# Nanobody mutations against Lentisphaera transaldolase

The target was transaldolase from Lentisphaera, possibly a single domain of it.

Target sequence: MKVENFDQLALKNVAHKCDVKRQRFLEKGDIPFLTNFSRAFFEVGQKVEAHVHEDMHEVFFVLKGEGEMEVDGEVFEIKCNDAIWIEAGESHQIQALSPLELLYFGLEEKE

Starting nanobody, numbered sequentially along the chain: DVQLVESGGGLVQPGGSLRLSCAASESFFGTSSFAWYRQGPGEQRELVAVITGKGNAYYADSVKGRFTISRDNAKNMVYLLMSNLRPEDTAVYYCNRALWGPWGQGTQVTVSS

Predicted complex (target, then binder):
């Protein structure tokens, strides 16, 4: 059993060039197939650039705010209480329209 | 085949005001969220204001309180009212749907005495 308050977890950049901050509760190796379980914070206009995970699915949940996602060329808005499944092999990017908070986790299709 | 056109830029003194306009084709406008971006000399393009399809407005901290974004769905128009302009607001201003790739020509805003 592991219990943590996300507010106590370290803030780190989600990517090298991106200032979007995240807190990571679970990492790869903690649970079979799970790559991470994290919370991210976007300021207005911050973006995570388009990328693809060939063998990993991602699920996002919008805790607060509004944003847009592009998935394989299709753009749609996301807002508080939306859940989003990005399938393995789908290209996706995210931009905050407001201050935006996301929970998210990744699942590998195989070990 | 133009999907949006920015206009309304010009030369203005510090403390002045300008209203930028973005005319979009009906199909491009739709119910999309629109944003104004700007790019200063030698800088990356940055988002400054957003208006959602439902009419909620959001602003970057650098322009909050000075800029107002609005939309007119009947005319397929998005506006940016810029007040209390400063020299650091000098940039080419672009309107676009959020996360959309193609950019228009933009409209130049120059704030100088």
């Amino acid at each position: 059993m592991k219990v943590e308050n996300f507010d106590q977890l370290a803030l780190k950049n989600v990517a090298h060039k991106c200032d979007v901050k995240r807190q990571r509760f679970l990492e790869k190796g903690d649970i079979p197939f799970l790559t991470n379980f994290s919370r991210a914070f976007f300021e207005v206009g911050q973006k995570v650039e388009a990328h693809v995970h060939e063998d990993m699915h991602e699920v996002f949940f919008v805790l607060k705010g509004e944003g847009e996602m592009e998935v394989d060329g299709e753009v749609f808005e996301i807002k508080c209480n939306d859940a989003i499944w990005i399938e393995a092999g789908e290209s996706h990017q995210i931009q905050a329209l407001s201050p935006l908070e996301l929970l998210y986790f990744g699942l590998e299709e195989k070990e | 085949d133009v999907q949006l056109v920015e206009s309304g830029g010009g030369l203005v003194q510090p403390g002045g005001s300008l209203r930028l306009s973005c005319a979009a084709s009906e199909s491009f406008f739709g119910t999309s969220s629109f944003a104004w971006y700007r790019q200063g000399p030698g800088e990356q393009r940055e988002l400054v204001a957003v208006i959602t399809g439902k009419g909620n407005a959001y602003y970057a901290d650098s322009v909050k309180g000075r800029f107002t974004i609005s939309r007119d769905n009947a005319k397929n128009m998005v506006y940016l009212l810029m007040s209390n302009l400063r020299p650091e607001d000098t940039a080419v201003y672009y309107c676009n749907r959020a996360l959309w790739g193609p950019w228009g020509q933009g409209t130049q805003v120059t704030v100088s005495s």

All structures and binding changes described here were predicted by a computational model, and none was observed in an experiment.

## Y58→N

With Y58→N in the nanobody's CDR2, predicted binding was weaker than for the starting design. The mutation exchanged a large aromatic side chain for a small amide. The model could not place either version on the target with confidence, so contacts offered no explanation. The starting design remained the parent, the best design so far on which the next mutant was built.

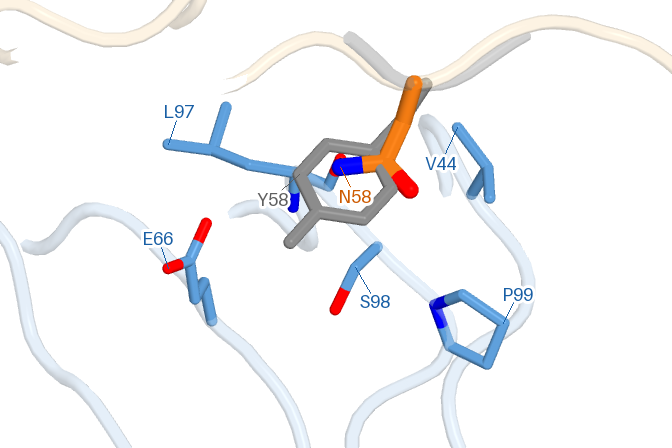
Y58→N with target V44, E66, L97, S98 and P99, showing the old side chain in gray, the new one in orange and target residues in blue. The close-ups each come from a single predicted structure, whose polar contacts are dashed; only those that persist from model to model count as bonds in the text.

## S33→N

The modelled interaction got much stronger with S33→N in CDR1. Whereas the parent had no reliable binding position, this mutant settled on the target, with N33 hydrogen bonding to target E68 and E77 and resting against target L97. Asparagine reaches farther than serine, and its amide can donate two hydrogen bonds, which probably suited the pair of carboxylates. This mutant became the parent.

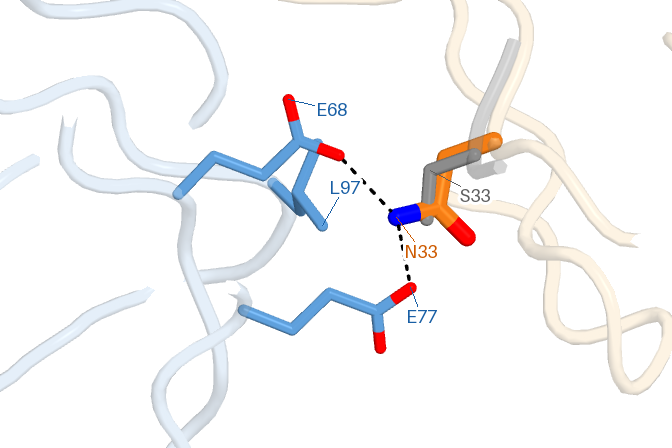
S33→N with target E68, E77 and L97.

## T52→D

T52→D in CDR2 was predicted to be very harmful. The parent's threonine only grazed target E66, yet the mutant had no well-defined pose. Aspartate would bring a negative charge close to that glutamate, making repulsion a likely cause. T52 was retained.

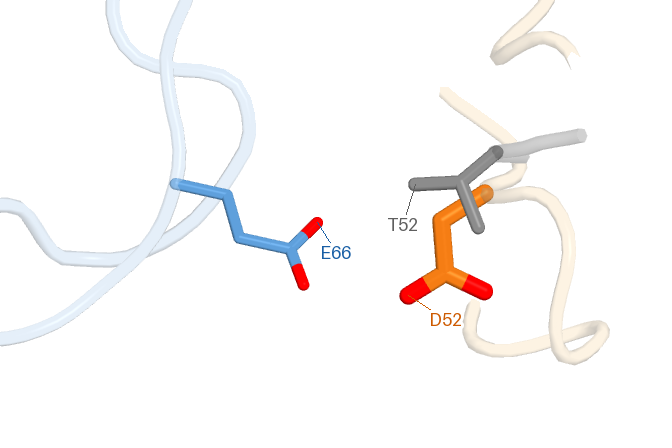
T52→D beside target E66.

## N33→D

Predicted binding was far weaker after N33→D in CDR1. The hydrogen bonds to target E68 and E77 and the contact with target L97 gave way to an uncertain placement of the whole nanobody. Aspartate has nearly the shape of asparagine, but it is negatively charged and normally cannot donate hydrogen bonds. The comparison suggested that the two glutamates needed a donor facing them, and N33 stayed.

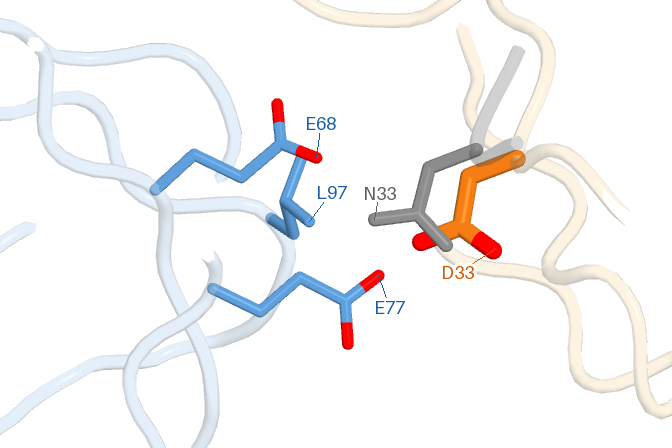
N33→D with target E68, E77 and L97.

## Y58→R

The CDR2 mutant Y58→R was much less likely to bind, by the model. In the parent, Y58 lay against target V44, E66, L97 and S98 and formed a hydrogen bond with E66. With arginine, no dependable pose emerged. Although arginine could in principle pair with E66, its flexible, charged side chain was probably a poor substitute for a ring beside the nonpolar V44 and L97. The mutation was discarded.

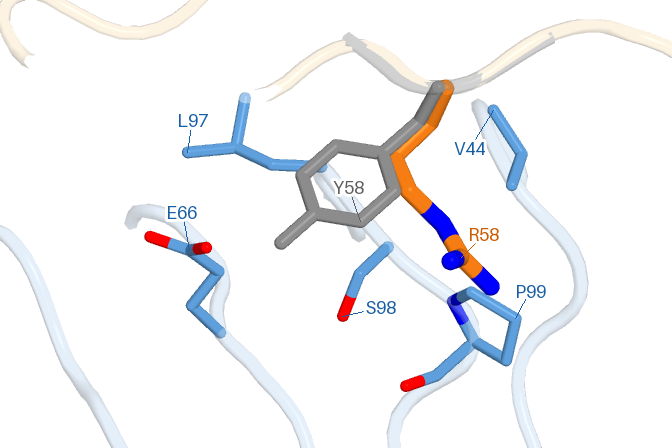
Y58→R overlaid on the parent's pose, with target V44, E66, L97, S98 and P99.

## L99→E

L99→E in CDR3 was computed to be highly unfavorable. The leucine had nestled among target E68, M69, V75, Q93 and Q95, while the glutamate mutant could not be positioned reliably. Leucine can cover both hydrophobic residues and the carbon stems of polar ones. A carboxylate in its place would presumably be costly to bury and be repelled by target E68. The parent kept L99.

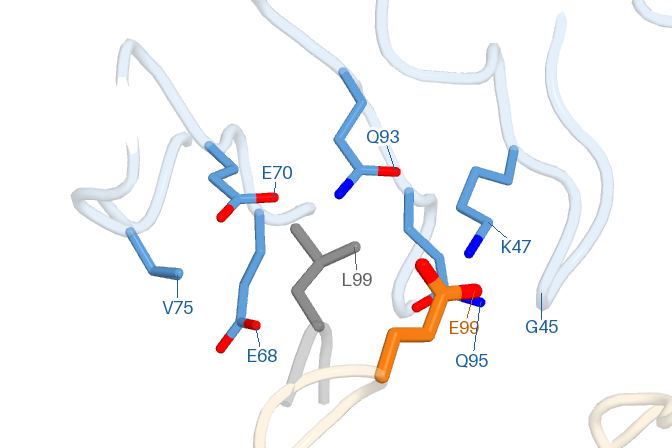
L99→E overlaid on the parent's pose, with target residues including E68, E70, V75, Q93 and Q95.

## Y58→N in the N33 background

Made on the parent carrying N33, Y58→N weakened the modelled interaction. This time the contacts could be compared. N58 still touched target V44, L97 and S98 and gained a hydrogen bond to the L97 backbone, but it lost both the packing and the hydrogen bond that tyrosine had made with target E66. The shorter side chain apparently could not span the same patch, and Y58 was kept.

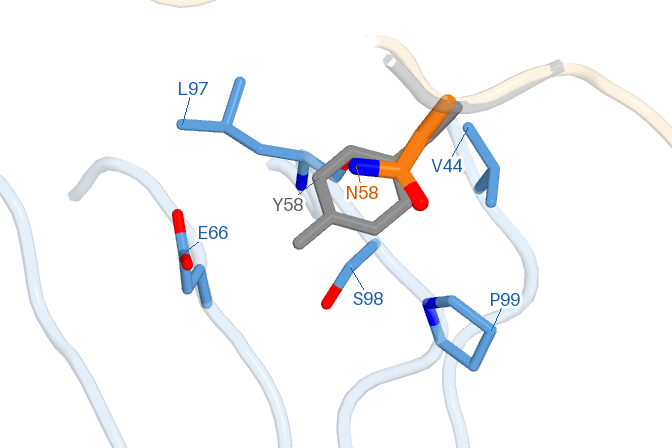
Y58→N with target V44, E66, L97, S98 and P99.

## A98→Q

With A98→Q in CDR3, predicted binding became much weaker. Alanine had made only light contact with target E68, Q95 and L97. Glutamine packed against L97 alone and formed no hydrogen bond with the target. Its polar tip may have been crowded into the interface without a partner to replace the water it gave up. The mutation was not carried forward.

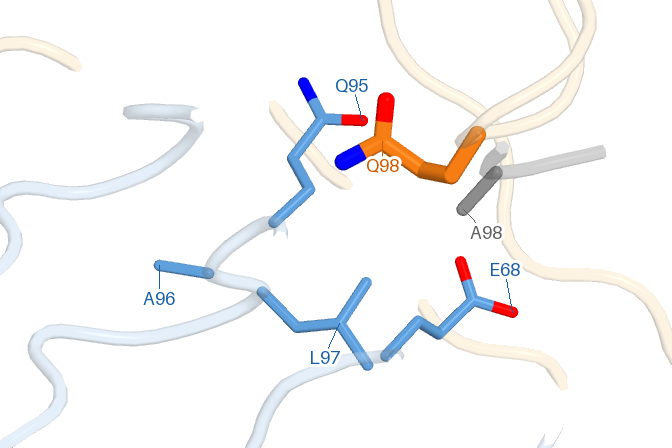
A98→Q with target E68, Q95, A96 and L97.

## V50→R

The model predicted V50→R in CDR2 to be strongly harmful. Valine had made a hydrophobic contact with target L97, and the arginine mutant lacked a convincing binding position. A long, charged side chain probably fitted badly where a compact nonpolar one had met the leucine, even with target E66 nearby. V50 remained.

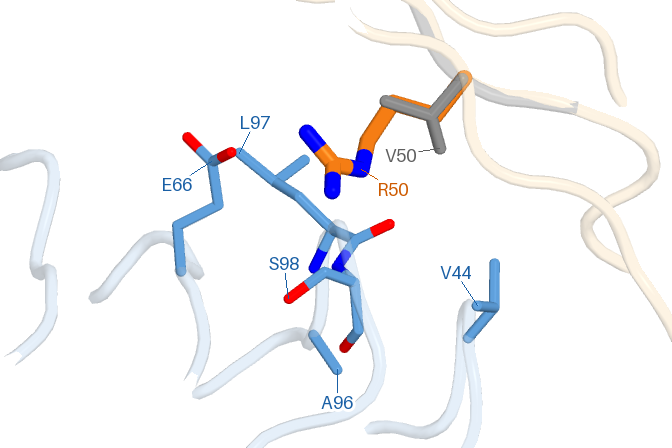
V50→R overlaid on the parent's pose, with target V44, E66, A96, L97 and S98.

## T52→K

T52→K in CDR2 made the nanobody less likely to bind, by the model. Where threonine had just brushed target E66, lysine packed against it and formed salt bridges with target E66 and E77. These apparent gains did not explain the outcome, though the cost of desolvating and ordering a lysine may have outweighed them. Both charges had now fared worse than the small, neutral threonine, the negative one by more, and the parent was unchanged.

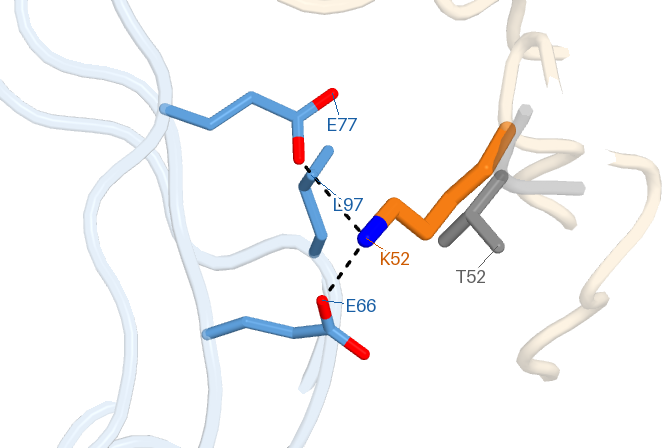
T52→K with target E66, E77 and L97.

## Y58→K

The modelled interaction got far weaker with Y58→K in CDR2. Tyrosine's contacts with target V44, E66, L97 and S98 were replaced by no clear binding arrangement. As with arginine, a positive charge near E66 did not appear to compensate for losing the broad ring and its hydroxyl. Y58 stayed in place.

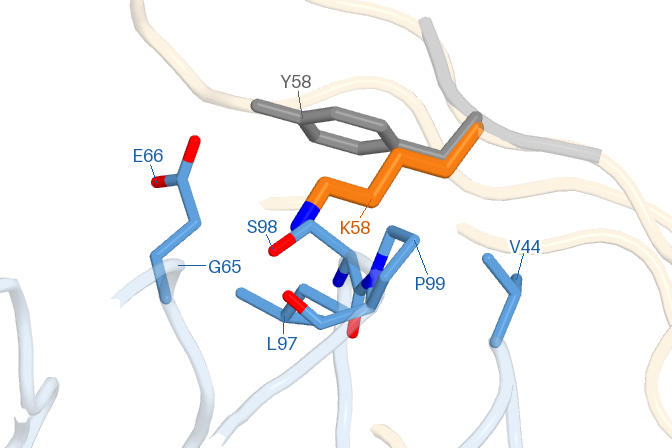
Y58→K overlaid on the parent's pose, with target residues including V44, E66, L97 and S98.

## A98→I

A98→I in CDR3 was computed to be favorable. Isoleucine turned alanine's glancing contacts with target E68, Q95 and L97 into full packing. Elsewhere, nanobody L47 gained contact with target V44, and nanobody D61 no longer sat close to the like-charged target E43, although nanobody L99 lost contact with target V75. Taken with the glutamine result, this suggested that position 98 had room for more bulk if it was hydrophobic. The mutant, carrying N33 and I98, became the parent.

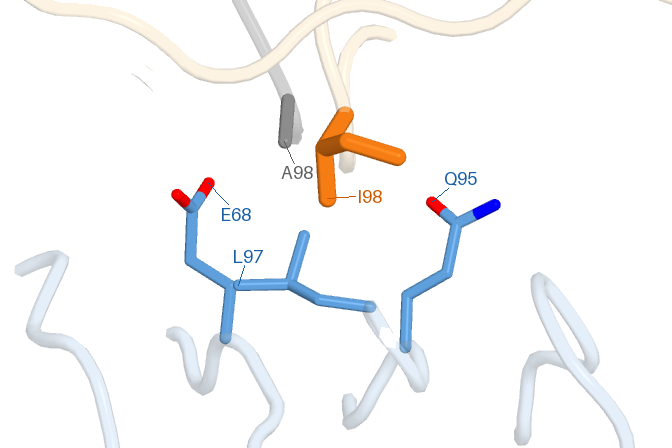
A98→I with target E68, Q95 and L97.

## G30→S

Predicted binding was stronger with G30→S in CDR1. Neither glycine nor serine touched the target consistently, so direct contacts did not account for the gain. Serine restricts the backbone more than glycine and might have steadied the loop that carries N33, but that was only a possibility. S30 joined N33 and I98 in the new parent.

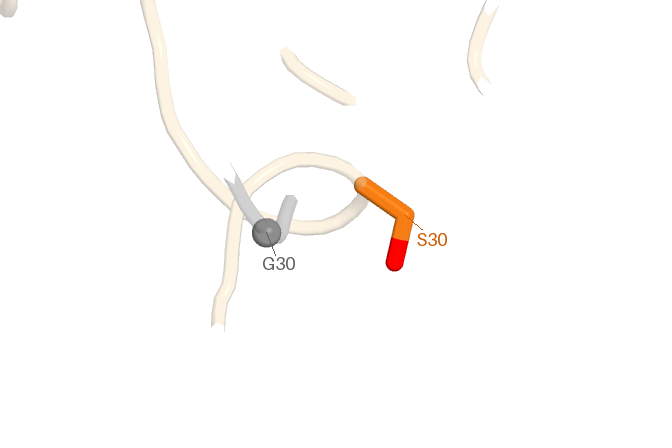
G30→S, with no target residue close enough to be drawn.

## Y58→N in the S30, N33, I98 background

On this parent, Y58→N was predicted to be harmful. Asparagine touched target V44 and S98 and hydrogen bonded to the backbone of target L97. However, it gave up tyrosine's packing against target E66 and L97, along with the hydrogen bond to E66. The result supported the inference that this site needed tyrosine's breadth and reach, and the mutation was dropped.

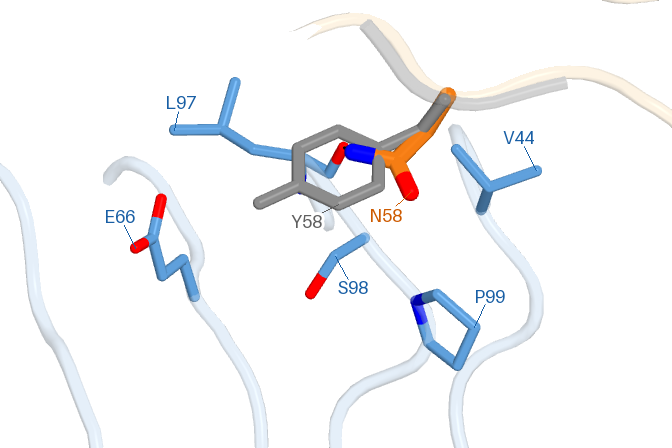
Y58→N with target V44, E66, L97, S98 and P99.

## N56→E

N56→E in CDR2 weakened predicted binding. The neutral asparagine had made marginal contact with target E66, whereas glutamate placed a second negative charge close to it. Repulsion was the likely reason, echoing the aspartate at position 52. N56 was retained.

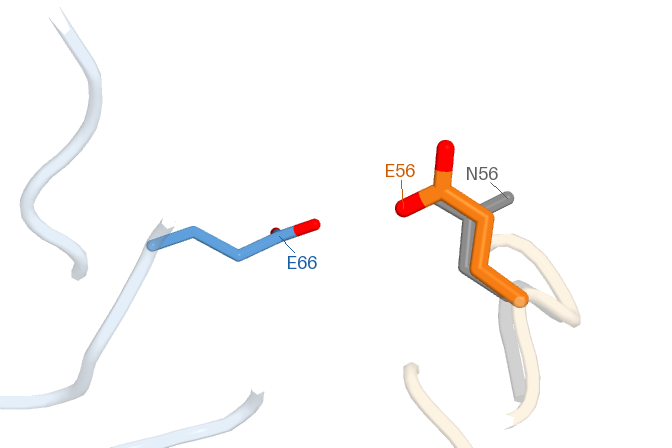
N56→E beside target E66.

## L99→F

The model computed L99→F in CDR3 to be unfavorable. In this parent, L99 packed against target E68, M69, E70, Q93, I94 and Q95 and made backbone hydrogen bonds with target K47 and Q95. Phenylalanine kept most of the packing, trading E70 for V75, but lost both hydrogen bonds.

The effects spread across the interface. Nanobody N56 gained a hydrogen bond to target E66, but nanobody Y37 lost its bond to target Q95, and nanobody V50 and T52 lost contact with target V44 and L97, respectively. The larger ring may have pushed the nanobody out of its close fit, so hydrophobicity alone seemed insufficient here. L99 was kept.

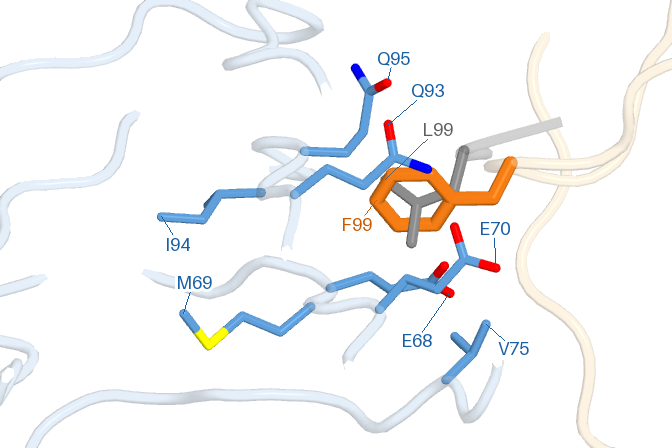
L99→F with target E68, M69, E70, V75, Q93, I94 and Q95.

## The resulting design

The best design combined G30→S, S33→N and A98→I. Its predicted binding was far stronger than that of the starting nanobody, and the model had moderate confidence in its interface.

Final sequence: DVQLVESGGGLVQPGGSLRLSCAASESFFSTSNFAWYRQGPGEQRELVAVITGKGNAYYADSVKGRFTISRDNAKNMVYLLMSNLRPEDTAVYYCNRILWGPWGQGTQVTVSS

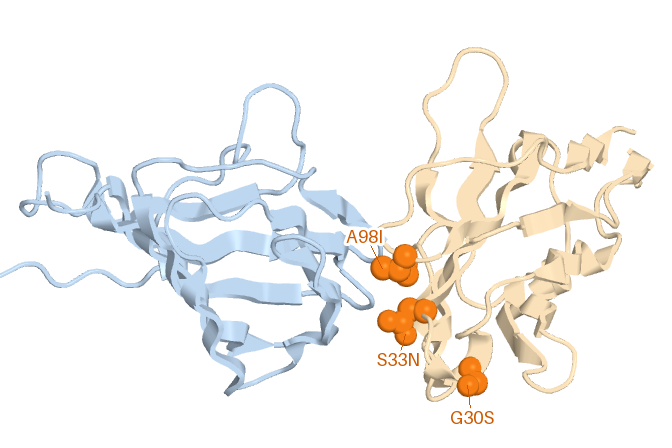
The whole final complex, with the target in pale blue, the nanobody in pale orange and the side chains that differ from the start as orange spheres.

## What the predictions favored on this target

The modelled site combined acidic strand residues, notably target E66, E68 and E77, with the hydrophobic loop residues V44 and L97. The predictions favored meeting the glutamates with neutral hydrogen bond donors. Nanobody N33 served target E68 and E77, while nanobody Y58 bonded to target E66 and covered the neighboring loops.

For packing, they favored aliphatic side chains: nanobody V50 against target V44 and L97, I98 against target E68, Q95 and L97, and L99 along the target strands, where it also made backbone hydrogen bonds. Small, neutral T52 added contact with target L97. Framework residues Y37 and L47, which were not varied, contributed a hydrogen bond to target Q95 and packing on target V44 and G45, respectively. Serine was preferred to glycine at nanobody position 30 despite having no steady contact.

The predictions disfavored negative charge at nanobody positions 33, 52, 56 and 99. Positive charge at 50, 52 or 58 also fared poorly, despite the acidic surface and even when salt bridges formed. Shortening Y58 to asparagine, placing polar glutamine at 98 and enlarging L99 to phenylalanine were likewise changes to avoid, according to the model.